The starting design is a nanobody modelled against a lipopolysaccharide-assembly protein from Bacteroidota, meeting it with all three CDR loops and part of its framework. All structures and outcomes here are computed predictions, not measurements.

Target sequence: MKPVSGFRWIIRTFFIIHFSLFINSCGVYSFTGTTLSPDLKSITISNFTMATAGGPANLALNFNEKLKEYYQRYTNLKVLPNNGDLSLEGSITNYDLLAVAPTASDQAGLNRLQVTVQVRFVNNKDESKNFEQSFSFYQDFPQNQTLTQNEGRLVPKILDQLVLDIFNKTAADW

Starting nanobody: DVQLQASGGGSVQAGGSLRLSCVASQNLPSFVPVGWYRQVPGSQRERVALIAGERIEYAGSVEGRFTISRDNAKNSIYLQMNNLKPEDSAVYYCRAFYKGDYWGQGTQVTVSS

Modelled complex:
């Protein structure tokens, strides 16, 4: 049947057009590009405040320094004192020492040091990326040891992870 | 610039195992977020597994079957995939964010019934 040739050409063209649409859809996200828009050039990181009575006196200072350092060293963003394309602010809301029950007979229980920060993030170029969210992380240590014995070792690890979690939510879009 | 080289894909029967590897062209400090993503043609790319510092996360569909790990001495990131199912068939991409967002070229995983 000679009409079949024209029908097959139309079907082929249809598939080519649909295939092109799929390719075009994937082209919006470069495999080698960053998740940050090219027009995002700066970030303002306001000093986080203490909104809890607990923790070392320098907790917020150390957190603020780690947060700023991470964005300065590991992004192409310029850290500005104000008017950044991105904005971070918030507070440390919890510094808690919790008991964790033993997981097996004969094993000593654990103490859990947990830190929580509340974060407000604003993307001045794309408001759909704005959020307010709590971030929490912890480290455990044996119950036969004191917080004082472990605090200097554990707090930096907790703060480093919180900074990384905030970065992953804001810049990396994980 | 970091270059990521993914490998270890292939064809396997359902219930089988594969181990994916991703080698970085330079040292990635242990705090650098690394992960594995997968994409089926016509679908959005989805996160399968993440290591970010001490935090390890998995997609619900792979939890208990897949294990992400890293060997910083070898600049390598691994995905051990056990009990593979046909729905795990996809191109798998490794990702690292270290002074920029970097992706491997992908490695095909095909799981037959």
């Amino acid at each position: 049947m000679k009409p079949v040739s024209g029908f097959r050409w139309i079907i082929r063209t249809f598939f080519i057009i649909h295939f092109s649409l799929f390719i075009n859809s994937c082209g919006v996200y470069s495999f080698t590009g960053t998740t940050l828009s090219p027009d995002l050039k700066s970030i303002t990181i306001s000093n986080f405040t203490m909104a809890t009575a607990g923790g070392p006196a320098n907790l917020a200072l150390n957190f603020n320094e780690k947060l700023k350092e991470y964005y300065q060293r590991y992004t192409n963003l310029k850290v500005l004192p104000n008017n950044g394309d991105l904005s971070l602010e918030g507070s440390i809301t919890n510094y808690d020492l919790l008991a964790v029950a033993p997981t097996a007979s004969d094993q000593a229980g654990l103490n859990r040091l947990q830190v929580t920060v509340q974060v407000r993030f604003v993307n001045n170029k794309d408001e759909s990326k704005n959020f307010e969210q709590s971030f929490s992380f912890y480290q455990d240590f044996p119950q036969n040891q004191t917080l004082t014995q472990n605090e200097g070792r554990l707090v930096p690890k907790i703060l480093d992870q919180l900074v990384l979690d905030i970065f992953n939510k804001t810049a990396a879009d994980w | 610039d970091v270059q990521l080289q993914a490998s270890g894909g292939g064809s396997v029967q359902a219930g089988g195992s594969l181990r994916l590897s991703c080698v970085a062209s330079q040292n990635l400090p242990s705090f650098v977020p690394v992960g594995w993503y997968r994409q089926v043609p016509g679908s959005q790319r989805e996160r399968v597994a993440l290591i970010a510092g001490e935090r390890i996360e998995y997609a619900g569909s792979v939890e208990g079957r897949f294990t992400i790990s890293r060997d910083n001495a070898k600049n390598s990131i691994y995905l051990q995939m056990n009990n593979l199912k046909p729905e795990d068939s996809a191109v798998y991409y490794c990702r690292a964010f270290y002074k920029g967002d970097y992706w491997g070229q992908g490695t095909q995983v095909t799981v037959s019934s």

Numbering runs sequentially along each chain, without an antibody scheme. CDR1 rests on the target helices bearing Tyr70, Tyr74 and Leu164. CDR2 reaches the target's strand residues Ser136, Phe137 and Gln139, and its helical Gln161 and Asp165. CDR3 touches target Thr35, Tyr74 and Phe167, while framework and loop residues gather around the target's terminal Trp174. This design is the first lead.

## Mutant 1

Q: In CDR2, Gly53 grazes target Gln161 and Leu164, and Glu54 hydrogen-bonds to target Gln139 and Gln161. What do Gly53Thr and Glu54Gln do?

A: The modelled interaction gets weaker, and no reliable pose emerges. The loop may need glycine's small size or glutamate's charge, but the two effects cannot be separated.

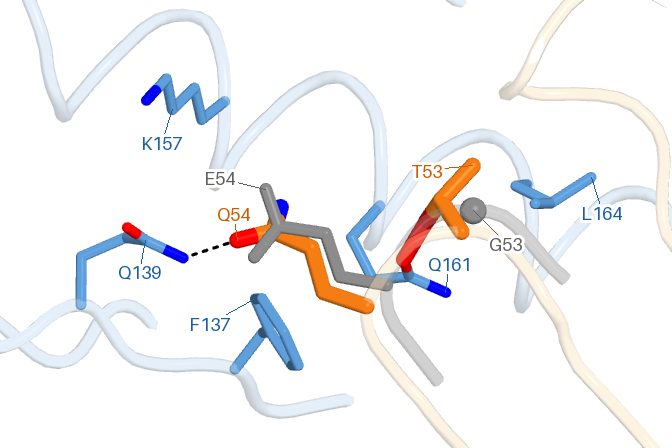
Gly53Thr and Glu54Gln near target Gln139, Gln161 and Leu164, with old side chains gray, new ones orange and target residues blue. The close-ups each come from a single predicted structure, whose polar contacts are dashed; the text counts only contacts that most of the models share.

## Mutant 2

Q: In CDR3, Phe97 lies against target Phe167 and Ala172, and Asp101 against target Thr35. How do Phe97Ala and Asp101Tyr fare?

A: They come out behind in the prediction, with the nanobody's placement uncertain. Removing the ring at 97 plausibly leaves a hydrophobic gap, though the new tyrosine could also interfere.

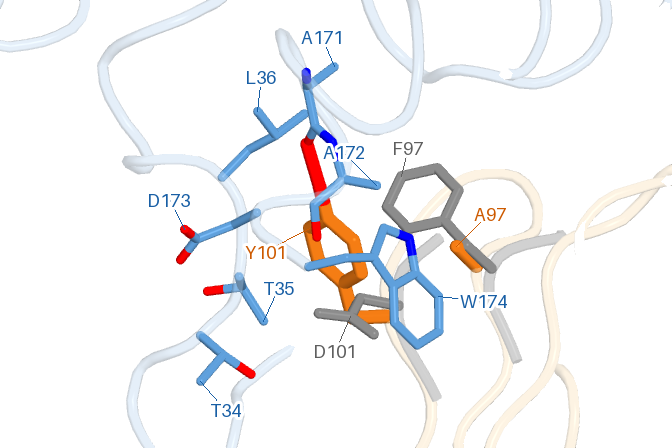
Phe97Ala and Asp101Tyr beside target Thr35, Ala172 and Trp174.

## Mutant 3

Q: Binder Gly35 lightly contacts target Trp174, and binder Asp101 rests on target Thr35. What follows from Gly35Trp and Asp101His?

A: Predicted binding is about the same, so the starting design remains the current lead. The pose shifts, with the tryptophan just brushing target Asn168 and the histidine target Ala171. Contacts gained elsewhere, including a backbone hydrogen bond to target Tyr74, may offset lost packing on target Trp174.

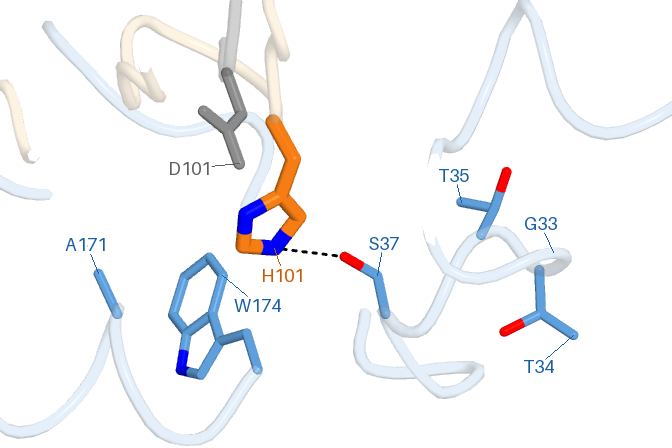
Asp101His near target Thr35 and Ala171.

## Mutant 4

Q: Binder Gly53 sits near target Gln161. Binder Arg55 forms a salt bridge with target Asp165, lies on Phe137 and hydrogen-bonds to the Ser136 backbone, while binder Arg95 contacts target Ala172 and Trp174. What about Gly53Ala, Arg55Ser and Arg95Leu?

A: The set is predicted to weaken binding and gives no dependable pose. Serine cannot form the salt bridge, nor leucine a side-chain hydrogen bond, so either loss could contribute.

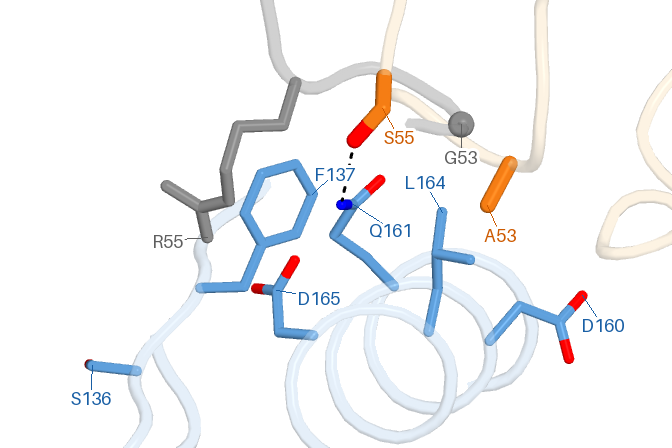
Arg55Ser and Gly53Ala with target Phe137, Gln161 and Asp165.

## Mutant 5

Q: Binder Gly35 skims target Trp174, and binder Arg55 pairs with target Asp165. How do Gly35Leu and Arg55His compare with the current lead?

A: They come out behind in the prediction, without a settled pose. Histidine is shorter than arginine and mostly neutral, probably making it a poorer partner for aspartate.

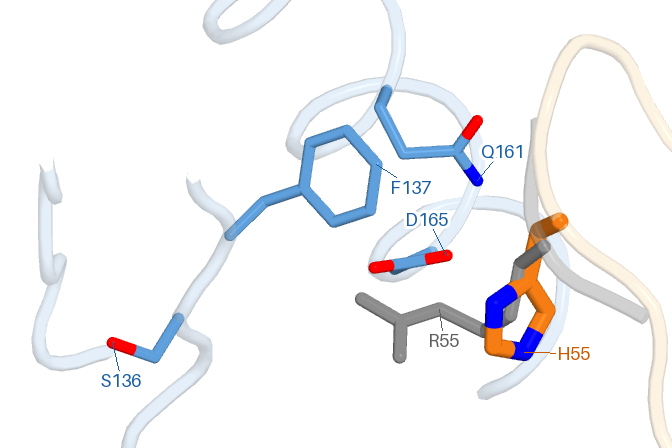
Arg55His, laid onto the earlier design's pose, near target Phe137 and Asp165.

## Mutant 6

Q: Pro33 in CDR1 touches target Leu164, Asn168 and Trp174, and Tyr98 in CDR3 leans on target Tyr74. What happens with Pro33Ile and Tyr98Phe?

A: The modelled interaction gets stronger, and this mutant becomes the current lead. In a shifted pose, Ile33 keeps proline's partners and adds target Phe167, while Phe98 stays on Tyr74. Binder Phe31 and Lys99 gain hydrogen bonds to target Tyr70 and Arg73, respectively. Isoleucine may fill the hydrophobic patch more fully, although neither mutation is tested alone.

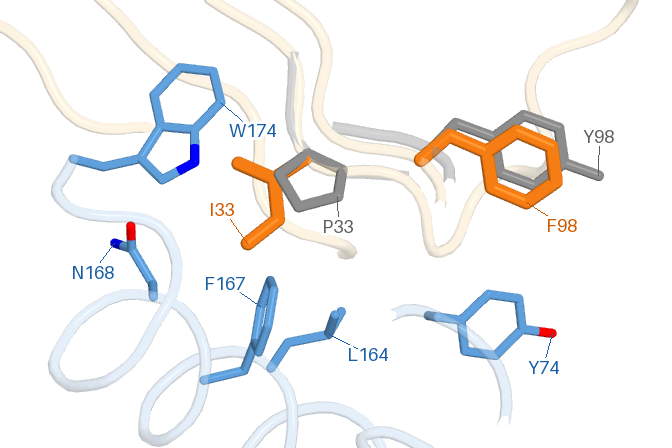
Pro33Ile and Tyr98Phe, with the old binder laid onto the new pose, near target Tyr74, Leu164, Phe167 and Trp174.

## Mutant 7

Q: Binder Phe31 rests on target Tyr70, and binder Lys99 contacts target Arg73 and Tyr74, hydrogen-bonding to their backbone. What is the effect of Phe31Val and Lys99Arg?

A: The pair is predicted to strengthen binding and is carried forward. Val31 meets both target Tyr70 and Tyr74, and its neighbour Val32 also settles on Tyr74. Arg99 adds hydrogen bonds to target Gln72 and Asn76. Arginine's several donors probably suit the backbone carbonyls at this helix end.

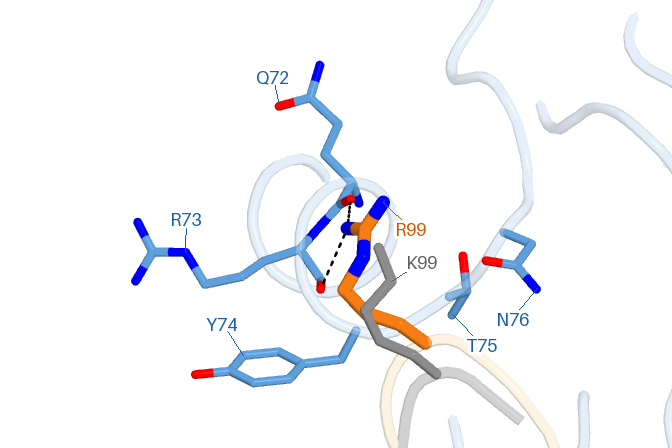
Lys99Arg beside target Gln72, Arg73, Tyr74 and Asn76.

## Mutant 8

Q: Binder Val31 touches those two tyrosines, Leu50 grazes target Asn168, and Arg99 bonds to the helix end. What do Val31Glu, Leu50Ile and Arg99Phe do?

A: The modelled interaction gets much weaker. Glu31 gains a salt bridge with target Arg73 and Ile50 reaches target Trp174, but Phe99 merely lies against target Arg73 and Tyr74, with all of arginine's hydrogen bonds gone. That loss likely outweighs the gains, though placing glutamate among nonpolar groups may also cost something.

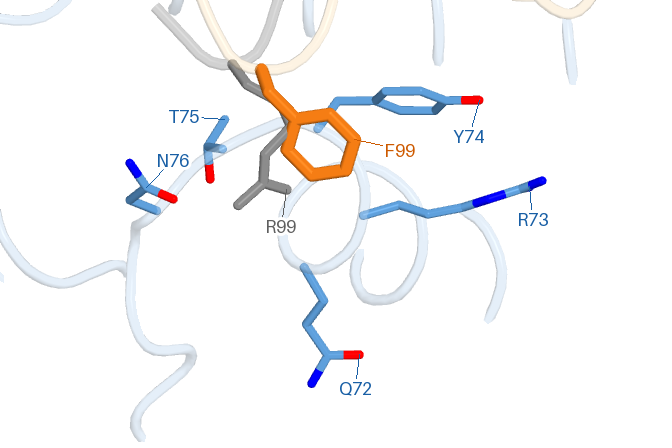
Arg99Phe beside target Gln72, Arg73, Tyr74 and Asn76.

## Mutant 9

Q: Binder Gly53 lies near target Leu164, Glu54 contacts target Phe137, Gln139 and Gln161, and Arg95 now only brushes target Thr35 and Ala172. How do Gly53Thr, Glu54Met and Arg95Asn fare?

A: They come out far behind in the prediction, with no trustworthy placement. Threonine may crowd the target helix, and methionine is a poor substitute for glutamate as a hydrogen-bond acceptor.

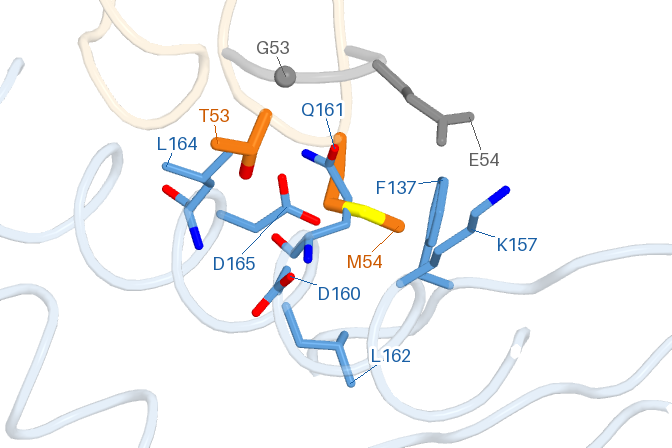
Glu54Met and Gly53Thr, laid onto the earlier design's pose, near target Phe137, Gln161 and Leu164.

## Mutant 10

Q: Binder Arg55 pairs with target Asp165, Phe97 sits on target Thr75 and Phe167, and Phe98 on target Tyr74. What about Arg55Asn, Phe97Gly and Phe98Gln?

A: These mutations are predicted to weaken binding greatly, and the pose is unresolved. Losing a charge and two aromatic rings probably loosens CDR2 and CDR3 together.

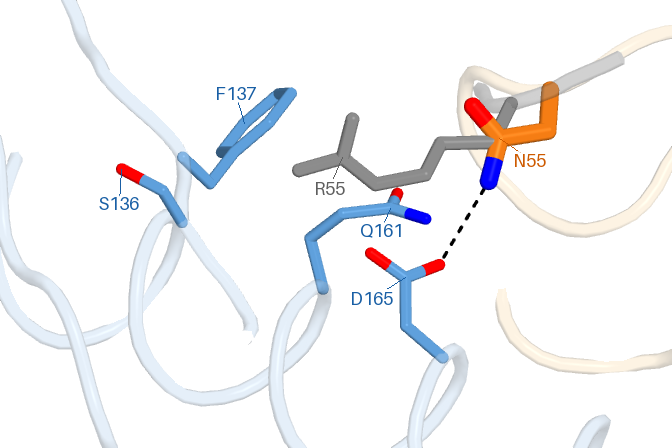
Arg55Asn near target Ser136, Phe137 and Asp165.

## Mutant 11

Q: Binder Glu54 hydrogen-bonds to target Gln139, next to the salt bridge between binder Arg55 and target Asp165. What follows from Glu54Arg and Arg55Gln?

A: The modelled interaction gets far weaker, and no convincing pose appears. An arginine one position earlier apparently cannot stand in for Arg55, at least when the glutamate is lost too.

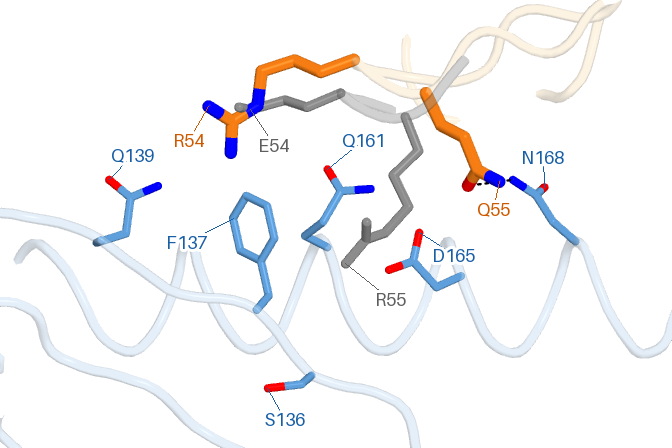
Glu54Arg and Arg55Gln with target Phe137, Gln139 and Asp165.

## Mutant 12

Q: Binder Val31 lies against target Tyr70 and Tyr74, and Arg55 engages target Ser136, Phe137 and Asp165. What happens with Val31Phe and Arg55Leu?

A: The mutant falls far behind in the prediction and cannot be placed reliably. Earlier leads accommodate Phe31, so suspicion falls mainly on leucine, which offers none of arginine's polar contacts.

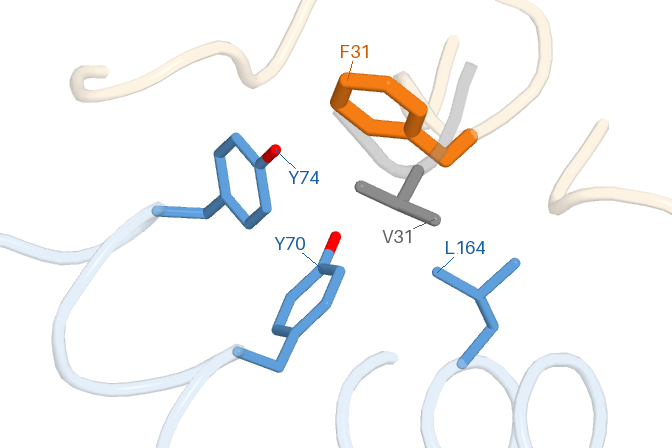
Val31Phe near target Tyr70, Tyr74 and Leu164.

## Mutant 13

Q: Binder Pro29 skims target Tyr74, Gly53 sits close to target Gln161 and Leu164, and Arg55 holds target Asp165. What is the effect of Pro29Tyr, Gly53Trp and Arg55Asn?

A: Predicted binding weakens sharply, with no clear pose. Tryptophan may not fit where glycine approaches the helix, and asparagine cannot supply the salt bridge.

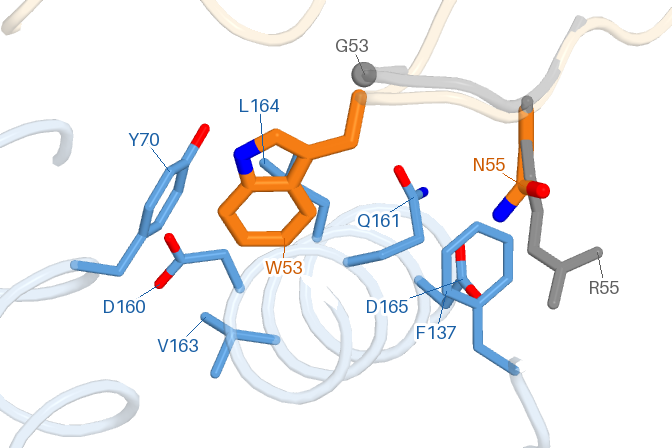
Arg55Asn and Gly53Trp, laid onto the earlier design's pose, near target Phe137, Gln161, Leu164 and Asp165.

## Mutant 14

Q: With binder Pro29 at the edge of target Tyr74 and Arg55 reaching target Asp165, how do Pro29Asp and Arg55Ser fare?

A: They come out far behind in the prediction, and the placement is doubtful. The missing arginine is again a likely cause, though replacing proline could also make CDR1 floppier.

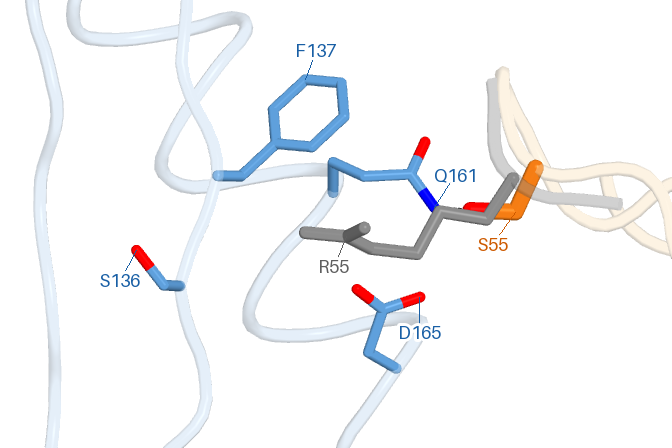
Arg55Ser near target Ser136, Phe137 and Asp165.

## Mutant 15

Q: Binder Leu50 has a glancing contact with target Asn168, and Phe98 rests on target Tyr74. What do Leu50Ile and Phe98Trp do?

A: The modelled interaction is essentially unchanged, and the current lead stays. Both new residues keep the old contacts, while binder Arg99 loses its hydrogen bond to target Gln72. A larger ring at 98 seems to add little. Leu50Ile is tolerated here, suggesting it is not the main problem in mutant 8.

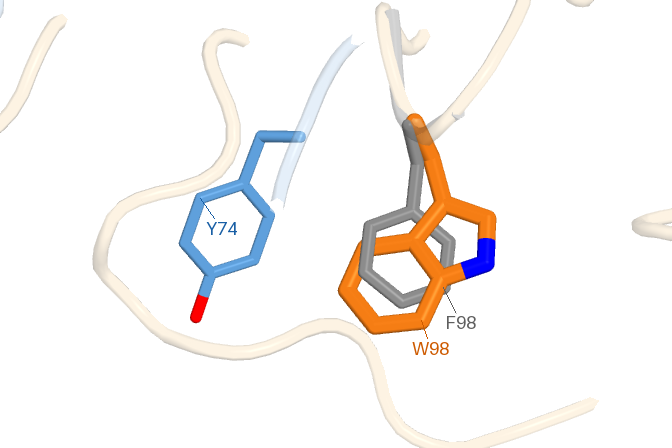
Phe98Trp beside target Tyr74.

## Mutant 16

Q: Binder Ser30 has no lasting target contact, Val31 touches target Tyr70 and Tyr74, and Gly100 grazes target Asn76. What about Ser30Glu, Val31Leu and Gly100Arg?

A: The modelled interaction gets much stronger, making this the current lead. Leu31 keeps both tyrosines and extends to target Asp160. Glu30 only brushes target Tyr74, and Arg100 finds no stable partner. Binder Tyr37 trades target Trp174 for the target's Phe31 and a hydrogen bond to its Asp173 backbone. Leucine's reach may help, but the contacts do not reveal what the two new charges contribute.

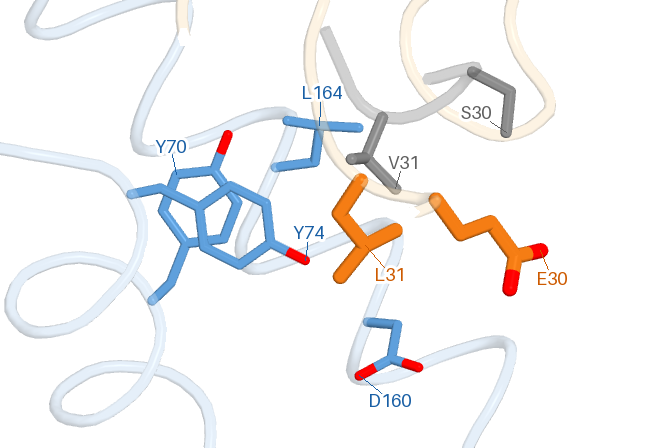
Val31Leu and Ser30Glu near target Tyr70, Tyr74 and Asp160.

## Mutant 17

Q: Binder Leu31 meets target Tyr70, Tyr74 and Asp160, Arg55 pairs with target Asp165, and Phe97 nestles among target Thr35, Leu36, Thr75, Phe167 and Trp174. What follows from Leu31Asn, Arg55Phe and Phe97Ile?

A: The combination is predicted to weaken binding greatly and yields no credible pose. It probably disturbs all three loops, removing the salt bridge and reducing hydrophobic packing.

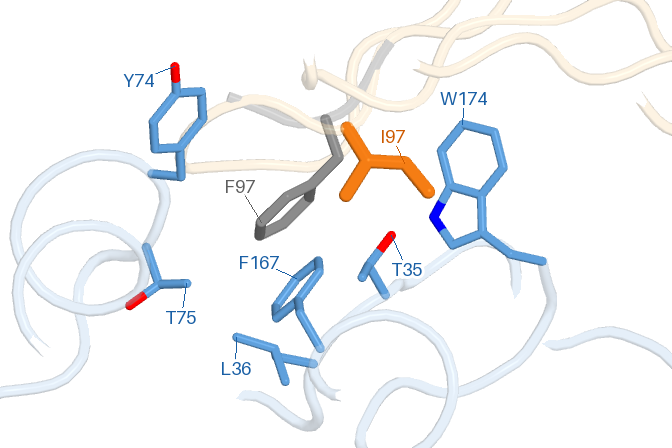
Phe97Ile, laid onto the earlier design's pose, among target Leu36, Thr75, Phe167 and Trp174.

## What the predictions favor

The best design is mutant 16, far ahead of the start in the prediction and with a confidently modelled interface. It carries Ser30Glu, Phe31Leu (by way of valine), Pro33Ile, Tyr98Phe, Lys99Arg and Gly100Arg.

Final nanobody: DVQLQASGGGSVQAGGSLRLSCVASQNLPELVIVGWYRQVPGSQRERVALIAGERIEYAGSVEGRFTISRDNAKNSIYLQMNNLKPEDSAVYYCRAFFRRDYWGQGTQVTVSS

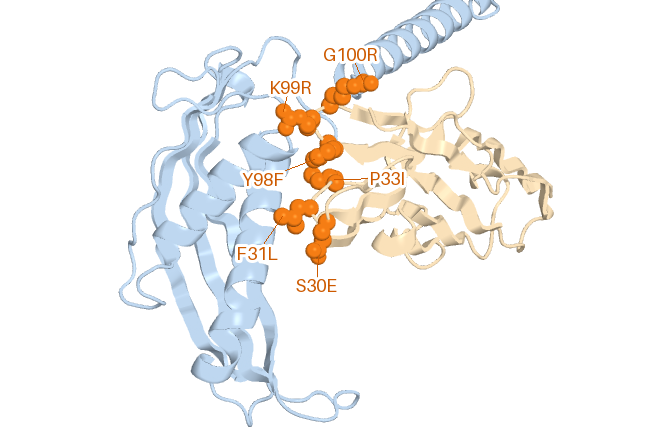
The whole final complex, with the target pale blue, the binder pale orange and side chains that differ from the start as orange spheres.

Every mutant combines mutations, so preferences at single positions are inferences. In CDR1, the predictions favor aliphatic side chains: leucine at 31 against target Tyr70 and Tyr74, and isoleucine at 33 against target Leu164, Phe167 and Trp174. In CDR3, they favor phenylalanine at 97 for the same hydrophobic patch, an aromatic ring at 98 for target Tyr74, and arginine at 99 to hydrogen-bond along target Gln72 to Asn76. Framework residues Tyr37, Arg45 and Trp103 pack around the target's Phe31, though no mutant tests them.

In CDR2, the predictions favor keeping Gly53 close to the helix, Glu54 for target Gln139, and Arg55 for target Asp165, Phe137 and Ser136. Every mutant that alters one of these three comes out behind. The changes to avoid in the binder are added bulk at 53, loss of the original charge at 54 or 55, removal of the ring at 97, and a side chain at 99 that cannot donate hydrogen bonds.